Interviewer: The target is a lipase from Campylobacterales, possibly just one domain of it: MEDIRICYMGDSFVKGIGDPNKLGWAGRLSYISQNSERNITNYNLGVRGDTSADILARWESEAKVRLPHFSINCVVFSFGVNDTIVENGIARVAIAQSMKNLRDILGVAKVKYNTLMIGPPPIDDERQNISIKSYDEAYASVCNMLGVNYLSIFDKLINDEVWMEEVRNNDHAHPRENGYDILSQYIYDWSGWWFA

The starting binder is a nanobody, numbered sequentially along its chain: QVQLVESGGGLVRPGGSLRLSCAASGSISSIDILGWYRQAPGKQRELVARITSDGITRYADSVKGRFTISRDNAKNAVYLQMNSLKPEDTAVYYCNAKLFMTRIYQYWGQGTQVTVSS

Designer: Every structure and binding outcome here is a computed prediction rather than a measurement.

Interviewer: Should I expect changing the binder's serine 53 to glutamate to leave binding intact, or alter it?

Designer: Leave it intact, by prediction. Ser53, in CDR2, hydrogen-bonds to the target's Glu37, which glutamate only grazes. The binder's Asp54 gains a backbone hydrogen bond to Glu37, perhaps compensating, while a few contacts elsewhere disappear. The parent sequence stays.

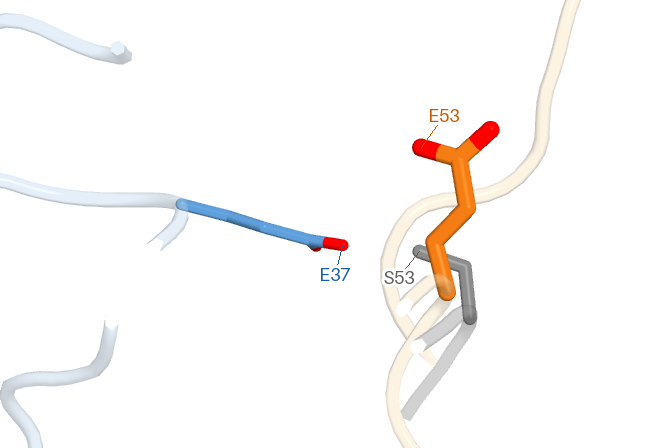
Serine 53 to glutamate near Glu37, with the old side chain gray, the new one orange and the target's residues blue. Each close-up shows one of several predicted models, with close polar atoms joined by dashes; some don't hold up in repeat predictions, and the text doesn't count them.

Interviewer: Does serine 53 to glycine help or hurt?

Designer: Neither, in the model. The hydrogen bond to the target's Glu37 goes again, and the binder's Asp54 backbone again supplies one. The serine hydroxyl seems dispensable, though the parent keeps it.

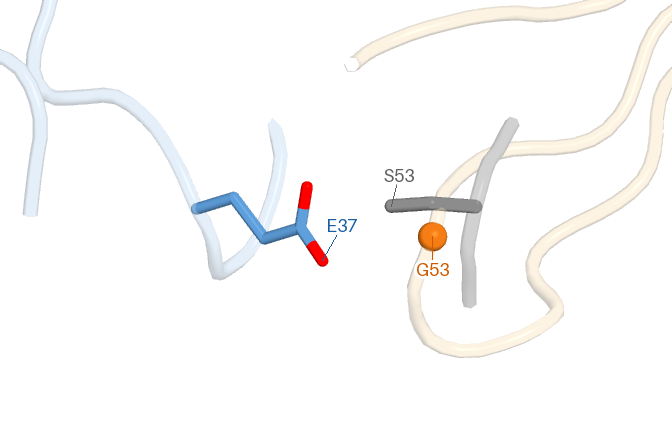
Serine 53 to glycine beside the target's Glu37.

Interviewer: Would swapping the parent for the isoleucine 104 to alanine variant improve our hit?

Designer: No, it's a large predicted setback. Ile104, in CDR3, packs against the target's Ile72, Asn114, Trp194 and Phe195, and its backbone hydrogen-bonds to Asn114. Alanine yields no reliable binding arrangement, plausibly because a methyl group cannot fill that largely hydrophobic patch. Isoleucine stays.

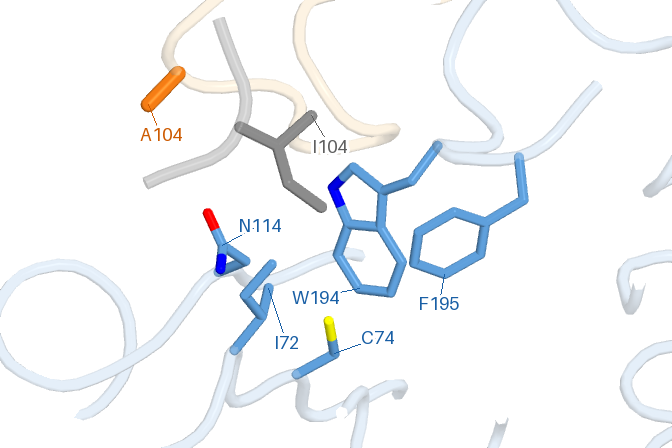
Isoleucine 104 to alanine, laid onto the parent's pose, with the target's Ile72, Asn114, Trp194 and Phe195.

Interviewer: Should I expect arginine 103 to glutamine to change binding?

Designer: Yes, for the worse, the prediction says. Arg103, in CDR3, hydrogen-bonds to the target's backbone at Lys110, Val111 and Tyr113. The shorter glutamine merely brushes Val111 and Asn114, apparently giving up those bonds with nothing in return. The binder's Leu47 and Arg50 also lose some packing. The parent is unchanged.

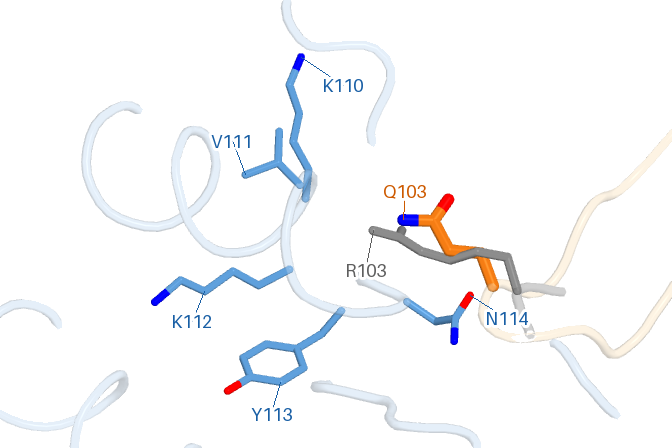
Arginine 103 to glutamine, with the target's residues Lys110 through Asn114.

Interviewer: Does isoleucine 104 to leucine help or hurt?

Designer: It hurts predicted binding badly, and the model cannot place the binder with confidence. Leucine matches isoleucine in size and greasiness but branches one carbon farther out. Taken with the alanine result, that suggests the target's patch around Trp194 and Phe195 demands a particular shape. We keep isoleucine.

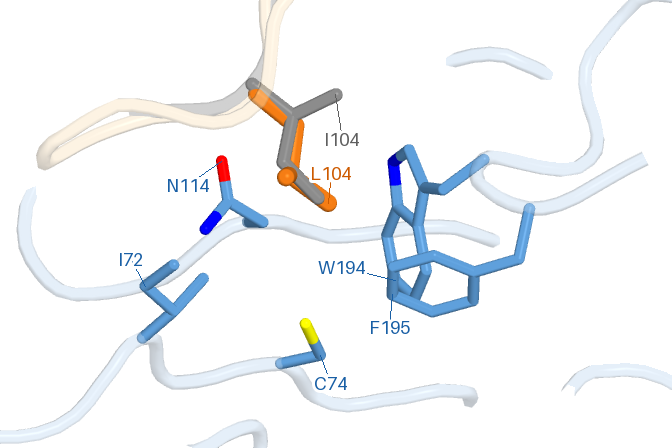
Isoleucine 104 to leucine among the target's Ile72, Asn114, Trp194 and Phe195.

Interviewer: Would the aspartate 54 to proline variant improve on the parent?

Designer: No, it's computed to be far worse, with no dependable pose. Asp54, in CDR2, hydrogen-bonds to the target's Ser36 and rests against Glu37 despite their like charges. Proline would remove that repulsion, but it also lacks a polar side chain and constrains the backbone, which may distort the loop. Aspartate remains.

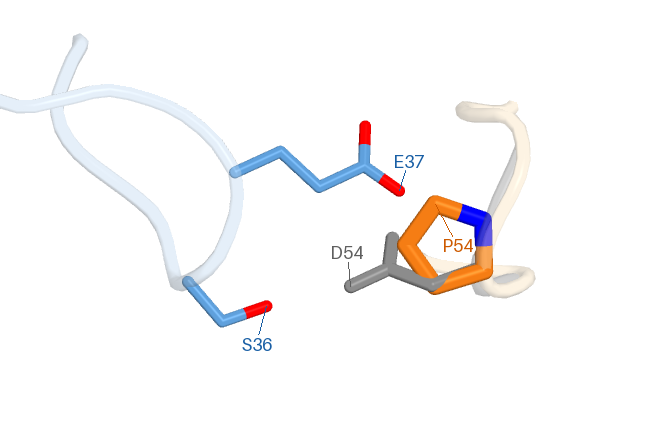
Aspartate 54 to proline, laid onto the parent's pose, beside the target's Ser36 and Glu37.

Interviewer: In the next step, should isoleucine 56 to glutamine leave binding intact?

Designer: Yes, predicted binding is about the same. Ile56, in CDR2, only skims the target's Asn35, and glutamine skims Gln34 and Asn35. This peripheral position seems to accept either chemistry, and the parent stands.

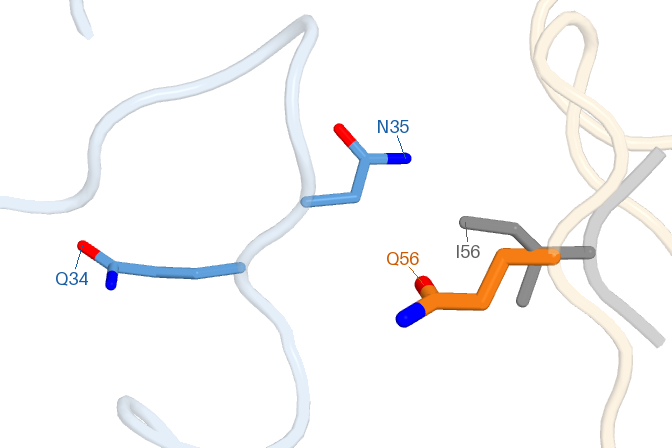
Isoleucine 56 to glutamine near the target's Gln34 and Asn35.

Interviewer: Does arginine 58 to methionine help or hurt?

Designer: It hurts severely in the prediction. Arg58, in CDR2, hydrogen-bonds to the target's Gln185, packs against Tyr188 and forms a salt bridge with Asp189, all on one helix. Methionine offers a long chain without the charge or hydrogen-bond donors, which may be why no trustworthy complex emerges. Arginine is retained.

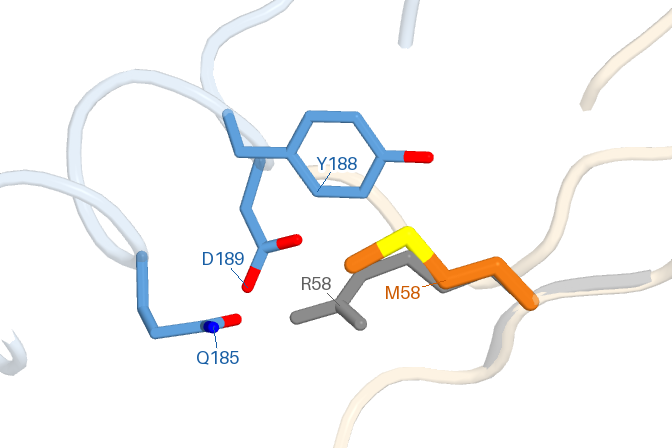
Arginine 58 to methionine, laid onto the parent's pose, with the target's Gln185, Tyr188 and Asp189.

Interviewer: Would swapping in threonine 52 to serine improve our hit?

Designer: No, it's predicted to be a lateral change. Either side chain at this CDR2 position makes only glancing contact with the target's Asn35, so threonine's methyl seems to matter little. The binder's Phe100 gains packing on the target's Ile4, without evident benefit. Threonine stays.

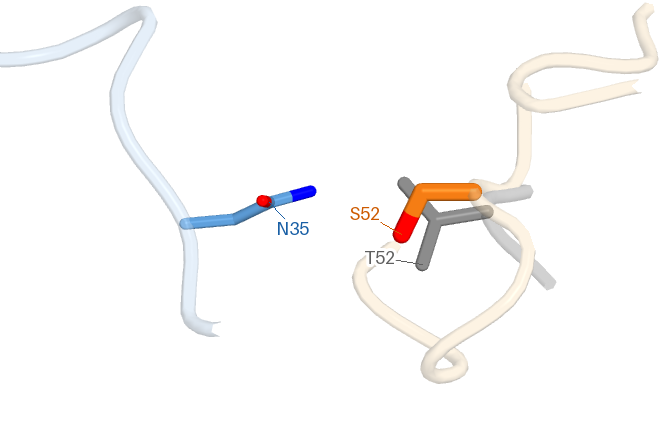
Threonine 52 to serine beside the target's Asn35.

Interviewer: Should I expect arginine 58 to valine to alter binding?

Designer: Yes, the prediction is much worse, and the binder's placement becomes uncertain. Valine is short and nonpolar, so it cannot reproduce arginine's bonds to the target's Gln185 and Asp189, and probably falls short of Tyr188 too. We drop it.

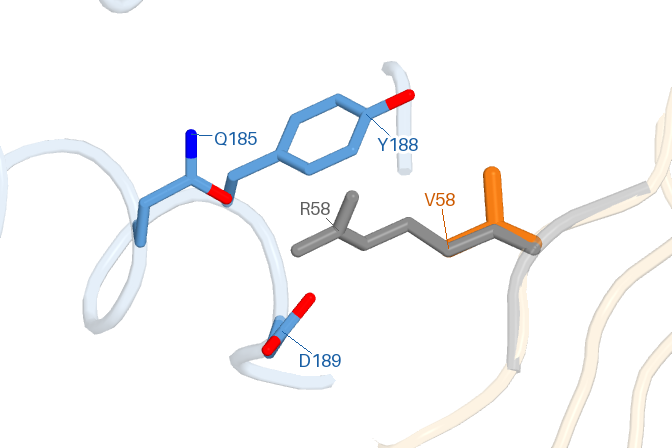
Arginine 58 to valine, laid onto the parent's pose, facing the target's Gln185, Tyr188 and Asp189.

Interviewer: Does arginine 50 to isoleucine help or hurt?

Designer: It hurts modelled binding greatly. Arg50, in CDR2, hydrogen-bonds to the target's Tyr188 and to the backbone of its terminal Ala196, packing against both. Isoleucine gives no convincing pose, presumably for lack of arginine's reach and polar tip. The parent holds.

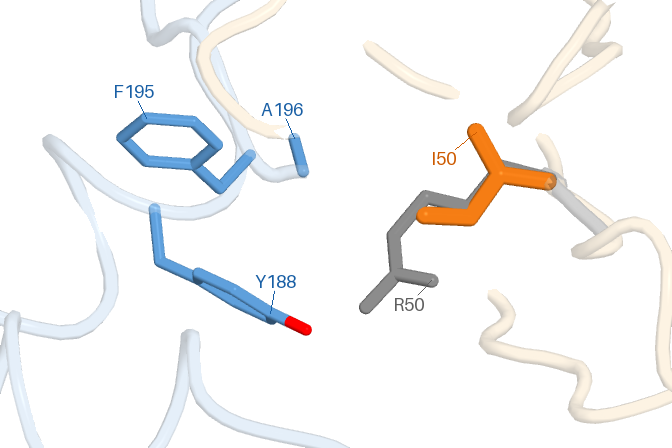
Arginine 50 to isoleucine, laid onto the parent's pose, with the target's Tyr188, Phe195 and Ala196.

Interviewer: Would the threonine 52 to asparagine variant improve our hit?

Designer: Yes, it's a predicted improvement, and it becomes the parent sequence. Threonine just brushes the target's Asn35, while asparagine brushes Ala196 as well. Elsewhere, the binder's Phe100 loses its packing on the target's Arg38. Asparagine's extra reach may help, but these faint contacts don't really explain the gain.

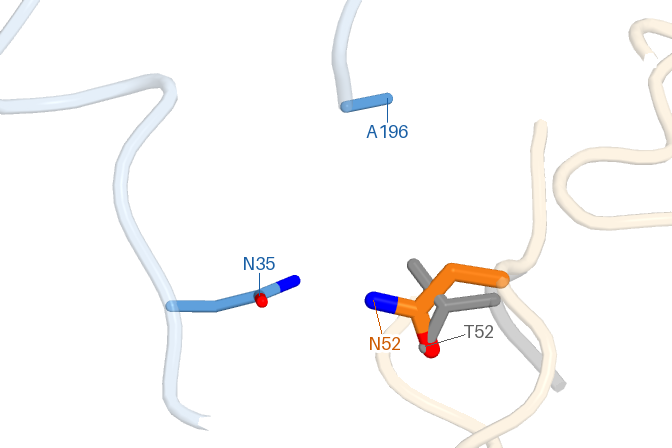
Threonine 52 to asparagine near the target's Asn35 and Ala196.

Interviewer: On that parent, should phenylalanine 100 to leucine leave binding intact, or change it?

Designer: Change it for the better, by prediction, so it carries forward. Phe100, in CDR3, packs on the target's Glu2 and Phe195, and leucine keeps only Phe195. Within the binder, Thr102 gains a backbone hydrogen bond to the target's Asn114, while Ser53 loses its bond to the target's Glu37. The smaller side chain may let CDR3 settle against the strand holding Asn114.

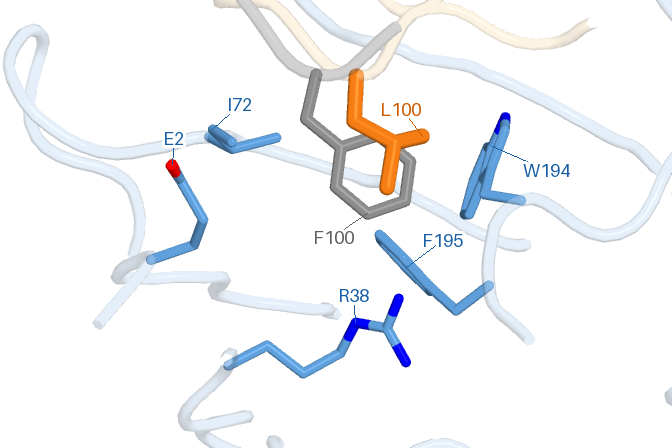
Phenylalanine 100 to leucine, with the target's Glu2, Arg38 and Phe195.

Interviewer: Does arginine 58 to tyrosine help or hurt?

Designer: It hurts, with a steep predicted loss and no credible docking. Tyrosine can pack and hydrogen-bond, but it cannot form a salt bridge with the target's Asp189. Methionine and valine lack that charge too, so I infer that it matters, perhaps along with arginine's shape. Arg58 stays.

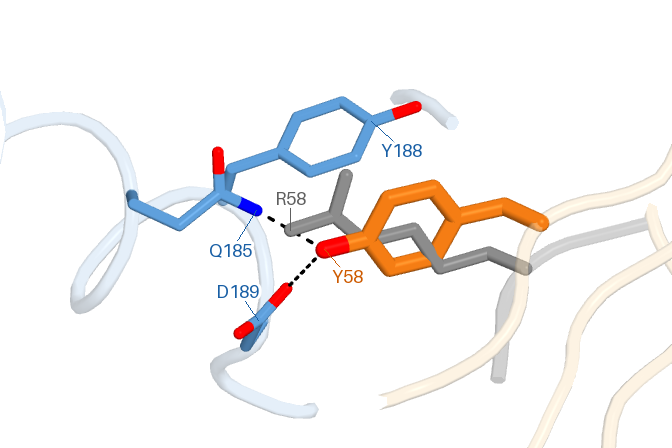
Arginine 58 to tyrosine beside the target's Gln185, Tyr188 and Asp189.

Interviewer: Would swapping the parent for the lysine 98 to valine variant be an improvement?

Designer: No, a major computed setback that leaves the pose unresolved. Lys98, in CDR3, lies against the target's Trp194 and hydrogen-bonds to the backbone of Ser191 and Trp193. Valine has no amino group to offer those carbonyls and is probably too short to pack the same way. We keep lysine.

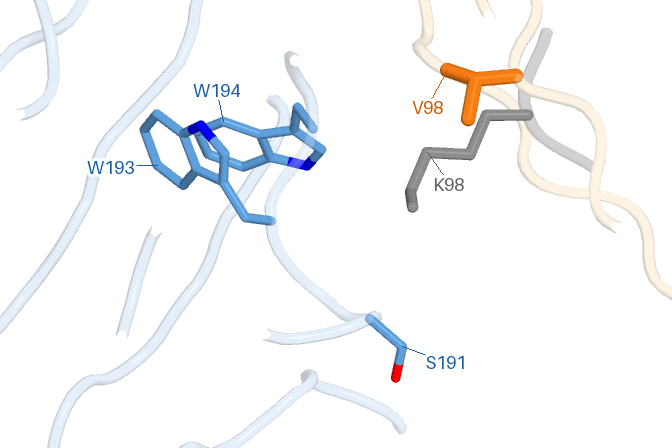
Lysine 98 to valine, with the target's Ser191, Trp193 and Trp194.

Interviewer: Should I expect arginine 103 to phenylalanine to change binding?

Designer: Yes, for the better in the prediction, and it joins the parent sequence. Arginine's hydrogen bonds to the target's backbone give way to ring packing on Lys112 and Tyr113. Given the glutamine result, this site seems to reward substantial contact, whether polar or nonpolar.

Distant shifts may contribute too. The binder's Asp32 gains a salt bridge with the target's Arg38, and its Tyr37 gains a hydrogen bond to the backbone of the target's Asp189. The binder's Leu34 now packs on the target's Ala196, as its Ile33 loses packing on Phe195 and Ala196.

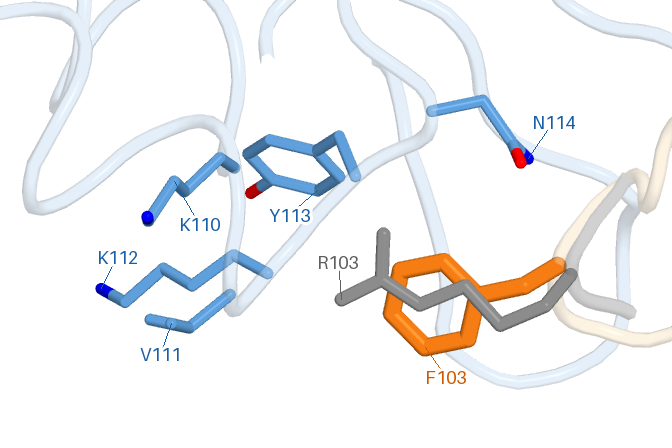
Arginine 103 to phenylalanine, with the target's residues Lys110 through Asn114.

Interviewer: Which design is best overall?

Designer: The one combining threonine 52 to asparagine, phenylalanine 100 to leucine and arginine 103 to phenylalanine. It has a confidently modelled interface and is predicted to bind far better than the start.

Its sequence is: QVQLVESGGGLVRPGGSLRLSCAASGSISSIDILGWYRQAPGKQRELVARINSDGITRYADSVKGRFTISRDNAKNAVYLQMNSLKPEDTAVYYCNAKLLMTFIYQYWGQGTQVTVSS

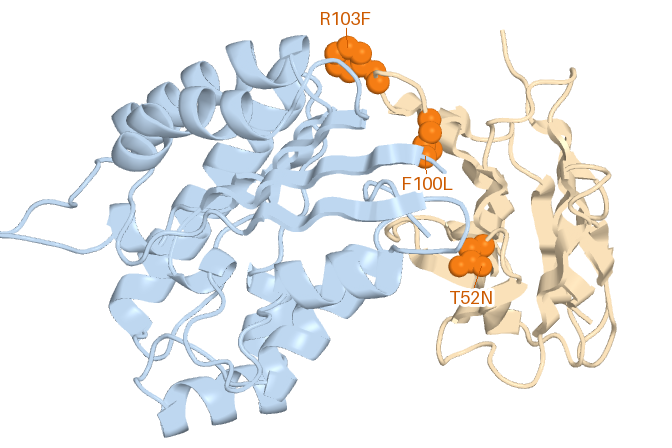
The whole final complex, with the target pale blue, the binder pale orange and the side chains that differ from the start as orange spheres.

Interviewer: What does this target want from a binder?

Designer: The predictions favor a firm hold on its C-terminal stretch. The binder's Arg58 supplies positive charge for the target's Asp189. Its Arg50 and Lys98 bring long chains with hydrogen-bonding tips to the target's segment from Tyr188 to Ala196. Its Ile104 needs that particular branched, hydrophobic shape against the target's Ile72, Trp194 and Phe195.

Around those anchors, they favor asparagine at binder position 52, leucine at 100 against the target's Phe195, and phenylalanine at 103 against the target's Lys112 and Tyr113. Binder positions 53 and 56 appear tolerant. The changes they disfavor are uncharged replacements at 50, 58 or 98, proline at 54, glutamine at 103, and alanine or even leucine at 104.